The target was an acyl-CoA thioesterase from Sphingomonas.

Target sequence: MTNETITGDKMASDAGLRLAHYPYHYTTALRQSDSRGNGHVANGKLAALADDAREDVHTKIMGDRMAGHALHIVESNFRFLHEVTYPGSLIIGVGIEEIGNSSLREVLGFFRDDRCYVFSRLVIVKTAGGRSAPLTSEERARAEAFLVRR

Starting minibinder sequence: LEDSVLRLFALDDDLDDFRVEVEEEGPGVWVVYISDDDDDEILGYMIVRVEDDGSITLRFYRGDIPEAVAYALMDFLQDD

Computed backbone of the complex, before any changes:
Amino acid sequence: MTNETITGDKMASDAGLRLAHYPYHYTTALRQSDSRGNGHVANGKLAALADDAREDVHTKIMGDRMAGHALHIVESNFRFLHEVTYPGSLIIGVGIEEIGNSSLREVLGFFRDDRCYVFSRLVIVKTAGGRSAPLTSEERARAEAFLVRR
Amino acid sequence: LEDSVLRLFALDDDLDDFRVEVEEEGPGVWVVYISDDDDDEILGYMIVRVEDDGSITLRFYRGDIPEAVAYALMDFLQDD
Repeated sequence: MTNETITGDKMASDAGLRLAHYPYHYTTALRQSDSRGNGHVANGKLAALADDAREDVHTKIMGDRMAGHALHIVESNFRFLHEVTYPGSLIIGVGIEEIGNSSLREVLGFFRDDRCYVFSRLVIVKTAGGRSAPLTSEERARAEAFLVRR
Repeated sequence: LEDSVLRLFALDDDLDDFRVEVEEEGPGVWVVYISDDDDDEILGYMIVRVEDDGSITLRFYRGDIPEAVAYALMDFLQDD
């Protein structure tokens, strides 16, 4: 009972561990320079790839140049579940869990062969002049296209 | 942990403008405070936790922590 209940409940609550949860998929090939001397990809390089994937989404929501505005990471959480190895490629799923007045709660998963290697959540705030600035109606509508799937 | 992190920050040109202080909160849990070397203002902090399943959780409370600093800490904390 407990194992089956935990597994079933966790899988429903752990939708972020499945690629289909994410509306945006960013595919990238790993480079030898991304790896440490032992063939494992450096966690900081994985985070940098996540930033690249998020930039694609942010551009679609906010445009290429956010004159007078910036996106600021106020909190990030990374869970490194398994070591990623070089060579190969990754698919980074990107989605939004919540659209606030001036903020986005973003979630990412790093996938290879239907397995999640890294899961991340971030809180992003739109700012202008060092203060939070609300998303416009247009930005909010575009962000809705990236809401995660159940 | 602290000596190794301090040496990393002292040797990397991108990191030498920053100071870190490490505090162990309990078994498998550390808090890493990051400040600007030019003043004593804390830019943010990171909580490192080894989870029960062996995975590692990094939680950044990032006021003004630059990305390069966060990446370096992630690399440093990675097991070989």

Nothing was tested at the bench: every structure and every effect on binding here is a model's prediction.

## T57D

The T57D variant, set against the starting sequence, was a stronger predicted binder. Thr57, on the binder's fourth strand, had only grazed the target. Aspartate hydrogen-bonded to target Asn77 and formed a salt bridge with target Arg79, apparently outweighing the Arg79 contacts lost by binder Glu51, Asp53 and Ser55. This became the parent sequence.

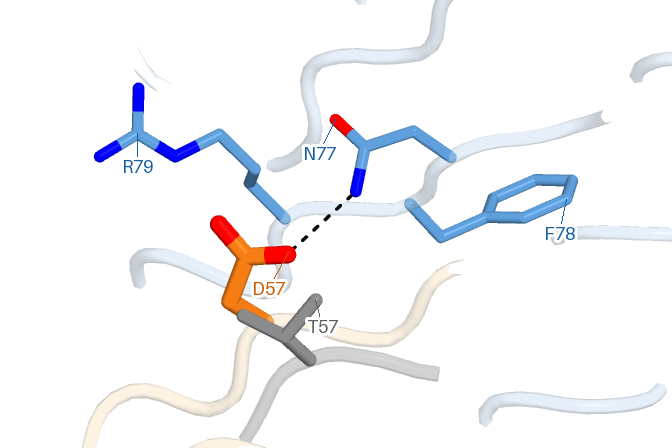
T57D beside target Asn77, Phe78 and Arg79, with the old side chain gray, the new one orange and target residues blue. In every panel, a dashed line is a polar contact in that particular model; the description keeps to bonds found in a majority of the models.

## Q78T

With Q78T, predicted affinity fell. Gln78, in the loop after the binder's second helix, had hydrogen-bonded to target Arg36, Asn43 and Glu83 and to the backbone of Val41 and Asn43. Threonine kept only a bond to Asn43, probably being too short to reach the rest.

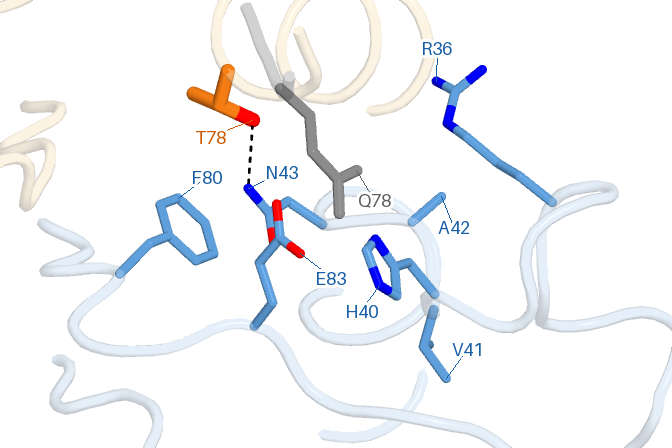
Q78T with target Arg36, Val41, Asn43 and Glu83.

## G63F

The modelled grip of the G63F variant loosened. The binder's loop residue Gly63 had brushed target Ile73 and Val74, and phenylalanine found no lasting contact. So small a change at the interface does little to explain the result.

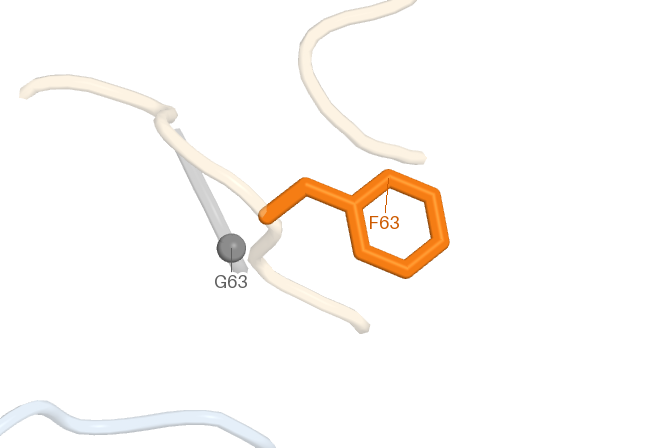
G63F, with no target residue near enough to draw.

## Q78E

The Q78E variant was predicted to be a far weaker binder than the parent sequence. It could not be placed reliably on the target, so its contacts are unknown. Glutamate matches glutamine's size, but it cannot donate side-chain hydrogen bonds and might be repelled by target Glu83.

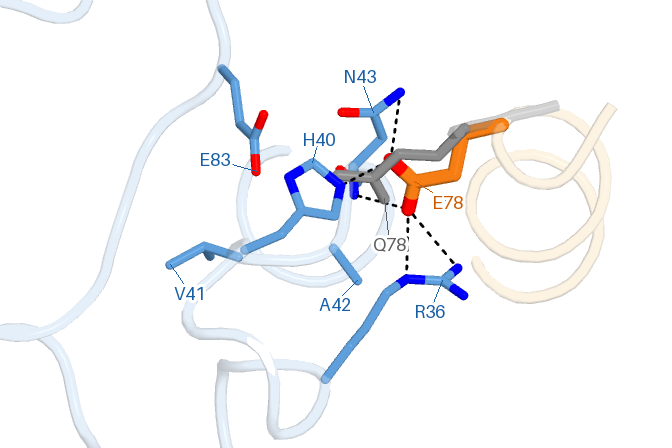
Q78E with target Arg36, Asn43 and Glu83.

## R59H

When the binder carried R59H, its computed affinity rose. On the fourth strand, Arg59 had formed a salt bridge with target Glu75. Histidine hydrogen-bonded to that glutamate and also rested against target Asn77, suggesting that a compact polar ring suited this surface better than a long, charged chain. The substitution was carried forward.

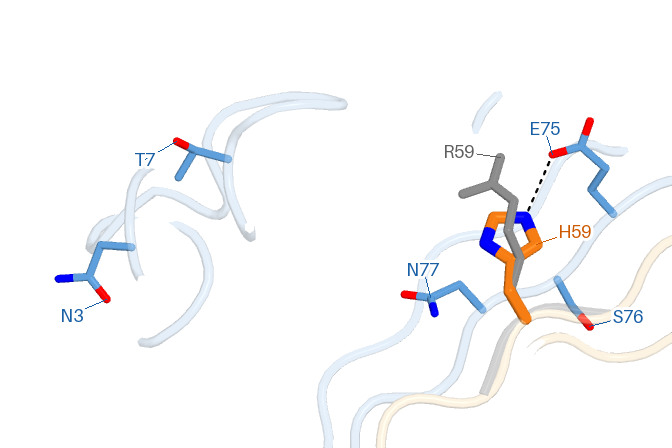
R59H with target Glu75, Ser76 and Asn77.

## Y71R and Q78T

The predicted grip of the variant with Y71R and Q78T loosened sharply. Tyr71, on the binder's second helix, had covered target Gly44, Ala47 and Ala48 and hydrogen-bonded to Asp51. Arginine made a salt bridge with Asp51 but gave up Ala47, while Thr78 again lost most of glutamine's network. Q78T had already hurt an earlier parent, so arginine's share is unclear.

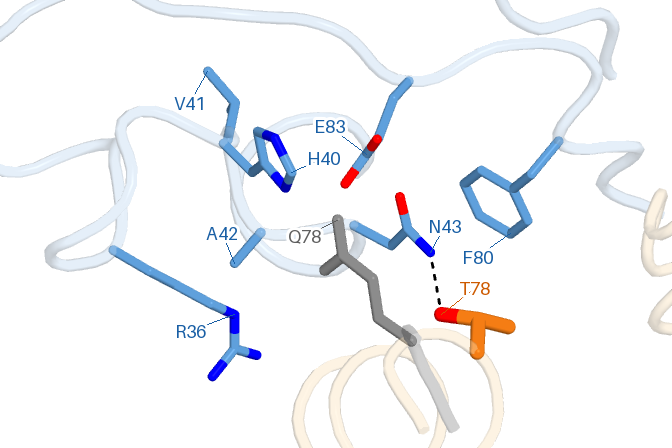
The Q78T site of this variant, with target Arg36, Asn43, Phe80 and Glu83.

## D80N

Compared with the parent sequence, the D80N variant was a weaker binder in the model. Asp80, the binder's last residue, had formed a salt bridge with target Arg36, whereas neutral asparagine held no stable contact. Binder Asp79 took over the bridge, but apparently did not make up the loss.

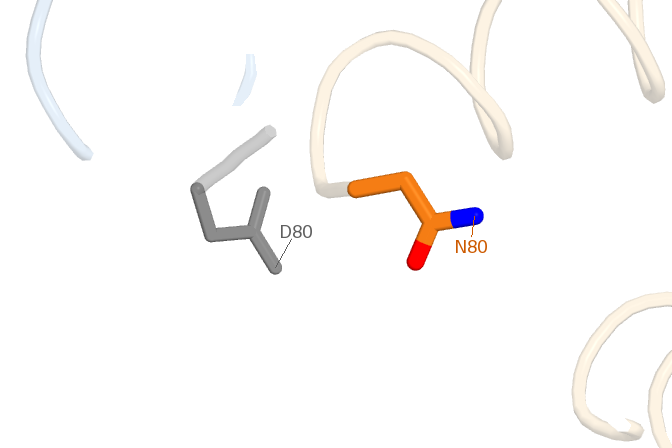
D80N, with the old binder overlaid on the new pose and no target residue within drawing range.

## G63I

G63I lowered the expected affinity. Isoleucine settled against target Ile73 and Val74, which glycine had only skimmed, so the contacts do not account for the drop. Since phenylalanine also fared worse, this binder loop may need a backbone shape that glycine adopts most easily.

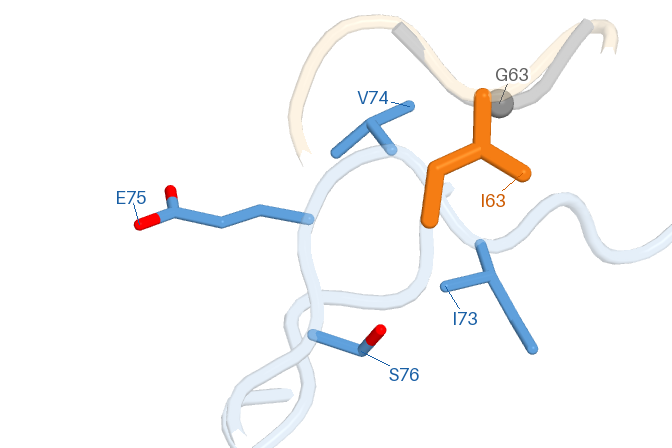
G63I with target Ile73 and Val74.

## E51F and D57E

With E51F and D57E together, the modelled grip tightened. Glu51, on the binder's third strand, had lost its hold on the target, but phenylalanine lay against target Arg79, a pairing that can be favorable for an aromatic ring and a cation.

The longer Glu57 kept aspartate's hydrogen bond to target Asn77 and reached the backbone of Gly8, despite approaching the similarly charged Asp9. Binder Ser55 also regained its bond to target Arg79. Neither substitution was tried alone, so the credit cannot be divided. Both joined the parent sequence.

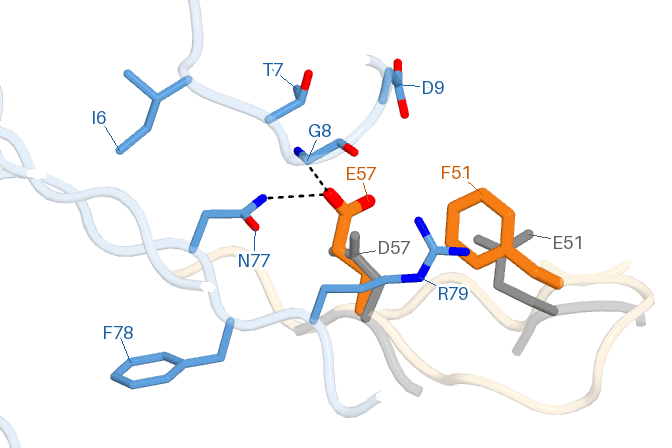
E51F and D57E with target Gly8, Asp9, Asn77 and Arg79.

## D80N on the updated parent

Against the new parent sequence, D80N again gave a weaker predicted binder. The salt bridge to target Arg36 shifted to binder Asp79 as before, and the backbone of binder Gln78 lost its bond to that arginine. The repeat suggested that the charge at position 80 itself mattered.

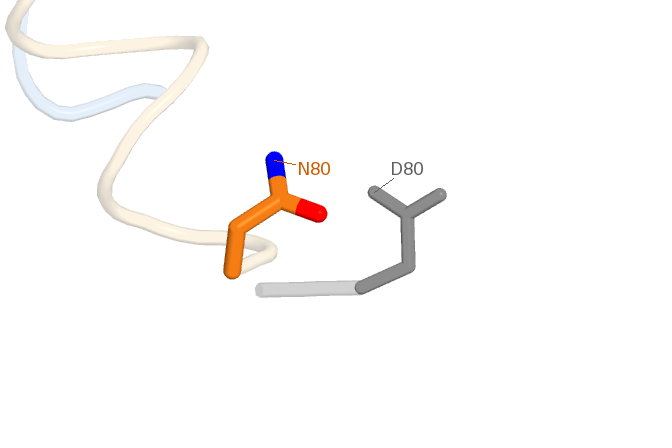
D80N, with the old binder superposed on the new pose and no target residue close enough to show.

## E57P

Computed affinity fell steeply with E57P. Proline lost glutamate's hydrogen bonds to target Gly8 and Asn77, and neighboring binder Ile56 no longer paired its backbone with target Phe80. Proline has no backbone NH and fits strands poorly, so it probably distorted the binder's pairing edge.

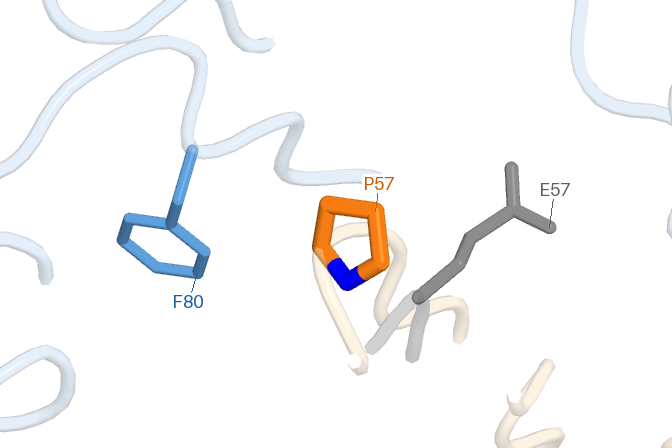
E57P near target Phe80, with the old binder overlaid on the new pose.

## Y71R and M74I

The predicted hold of the variant with Y71R and M74I slackened. Arg71 formed a salt bridge with target Asp51 but left Gly44 and Ala47. Further along the binder's helix, Met74 had touched target Asn43, Gly44, Ala47 and Phe78, and isoleucine traded Ala47 for Phe80. Poorer coverage of the target's helix is a plausible cause, though either substitution could be responsible.

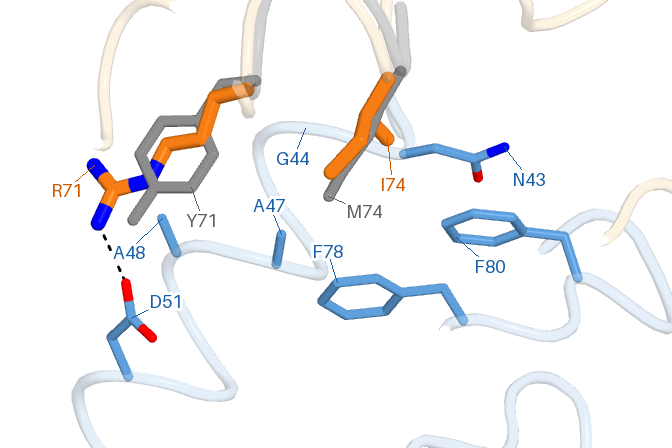
Y71R and M74I with target Gly44, Ala47, Asp51, Phe78 and Phe80.

## Q78I

The Q78I variant was expected to bind far more weakly than the parent sequence. Isoleucine merely leaned on target Asn43, and all of glutamine's hydrogen bonds disappeared. A hydrocarbon side chain has nothing to offer those polar partners, which likely explains the drop.

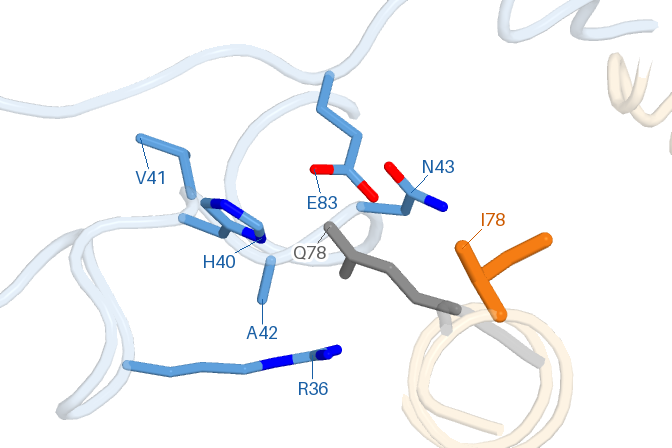
Q78I with target Arg36, Asn43 and Glu83.

## Y61F

With Y61F, predicted affinity held about steady. Tyr61, on the binder's fourth strand, had hydrogen-bonded to target Thr5 and rested against Thr5 and Glu75. Phenylalanine kept only the Glu75 contact, suggesting that the hydroxyl contributed little. The parent sequence retained tyrosine.

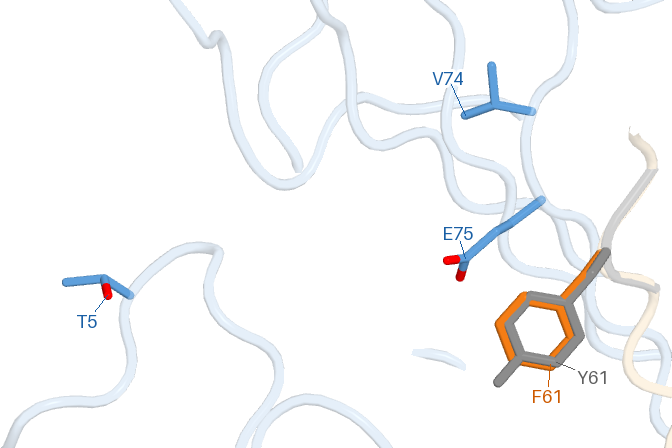
Y61F with target Thr5, Val74 and Glu75.

## D75Y and Q78W

The modelled grip of the variant with D75Y and Q78W loosened greatly. Asp75, on the binder's second helix, had hydrogen-bonded to the backbone of target Asn43 and Gly44, where a helix begins and a carboxylate is a natural partner. Tyrosine simply lay against Gly44 and Lys45, while Trp78 touched only Asn43. Bulk seemed a poor exchange for hydrogen bonds, though the two effects cannot be separated.

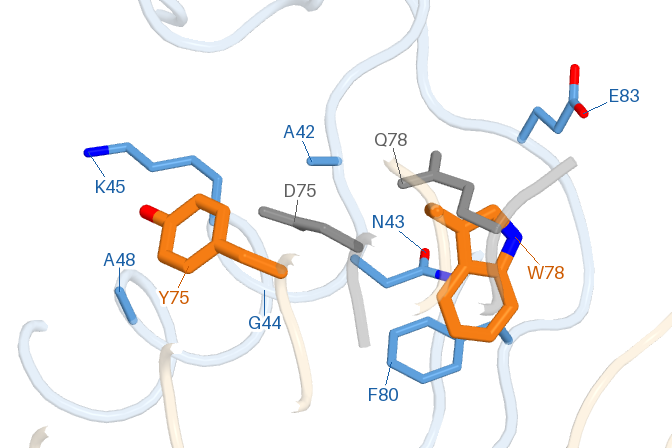
D75Y and Q78W with target Asn43, Gly44, Lys45 and Glu83.

## Q78T on the updated parent

Set against the current parent sequence, the Q78T variant was a much weaker predicted binder, a larger drop than on its first outing. Threonine bonded to target Asn43 and touched Phe80, but lost Arg36, Val41 and Glu83. Binder Asp80 also ended up near target Glu83, possibly adding repulsion.

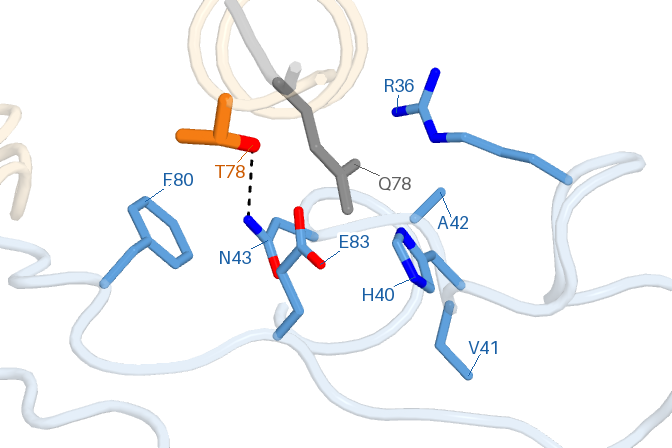
Q78T with target Arg36, Asn43, Phe80 and Glu83.

## L58F

L58F reduced the computed affinity. Like leucine, phenylalanine on the binder's fourth strand paired its backbone with target Phe78 and set its side chain against target Phe80. Binder Tyr61 lost its bond to target Thr5, but Y61F had tolerated that, so the contacts offer no clear explanation. The larger ring may have fitted less comfortably.

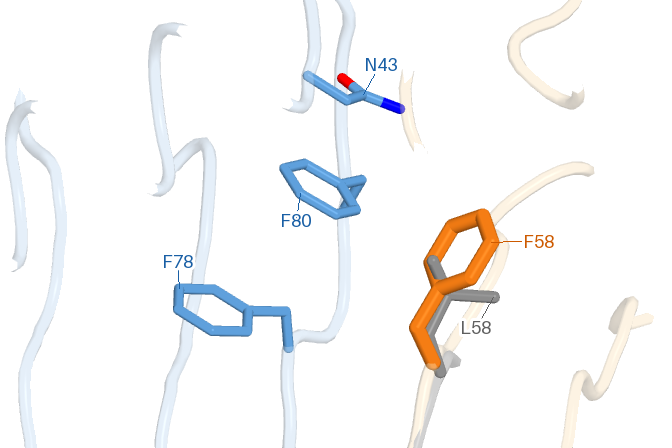
L58F with target Asn43, Phe78 and Phe80.

## What the predictions favor

The best design carried E51F, T57E and R59H. It had a confidently modelled interface and was predicted to bind far better than the starting sequence.

Final sequence: LEDSVLRLFALDDDLDDFRVEVEEEGPGVWVVYISDDDDDEILGYMIVRVFDDGSIELHFYRGDIPEAVAYALMDFLQDD

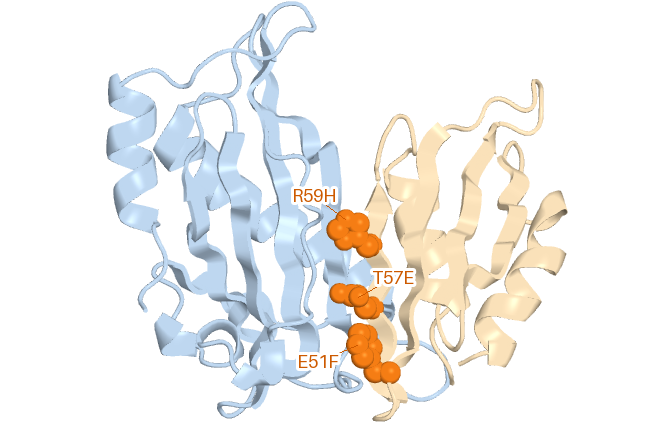
The whole final complex, with the target pale blue, the binder pale orange and the changed side chains as orange spheres.

The predictions favor a binder that extends the target's sheet, with binder Ile56, Leu58, Phe60 and Arg62 pairing their backbones with target Phe80, Phe78, Ser76 and Val74. Along this edge they favor an acidic residue at 57 and histidine at 59, facing target Asn77 and Glu75. Glu57 was favored in combination with Phe51, which lay against target Arg79. Position 58 preferred leucine to phenylalanine, 61 accepted tyrosine or phenylalanine, and 63 did best as glycine.

On the binder's helix, they favor keeping Tyr71 and Met74 over the target's small Gly44 and Ala47, with Asp75 bonding to the start of that target helix, although these positions were only changed in pairs. Beyond it, they favor a negative charge at 80 for target Arg36 and, most clearly, glutamine at 78, whose long, neutral side chain can both donate and accept hydrogen bonds. The changes to avoid, by these predictions, are proline in the pairing strand, bulk at 63, a neutral residue at 80 and a shorter, acidic or hydrophobic replacement for Gln78.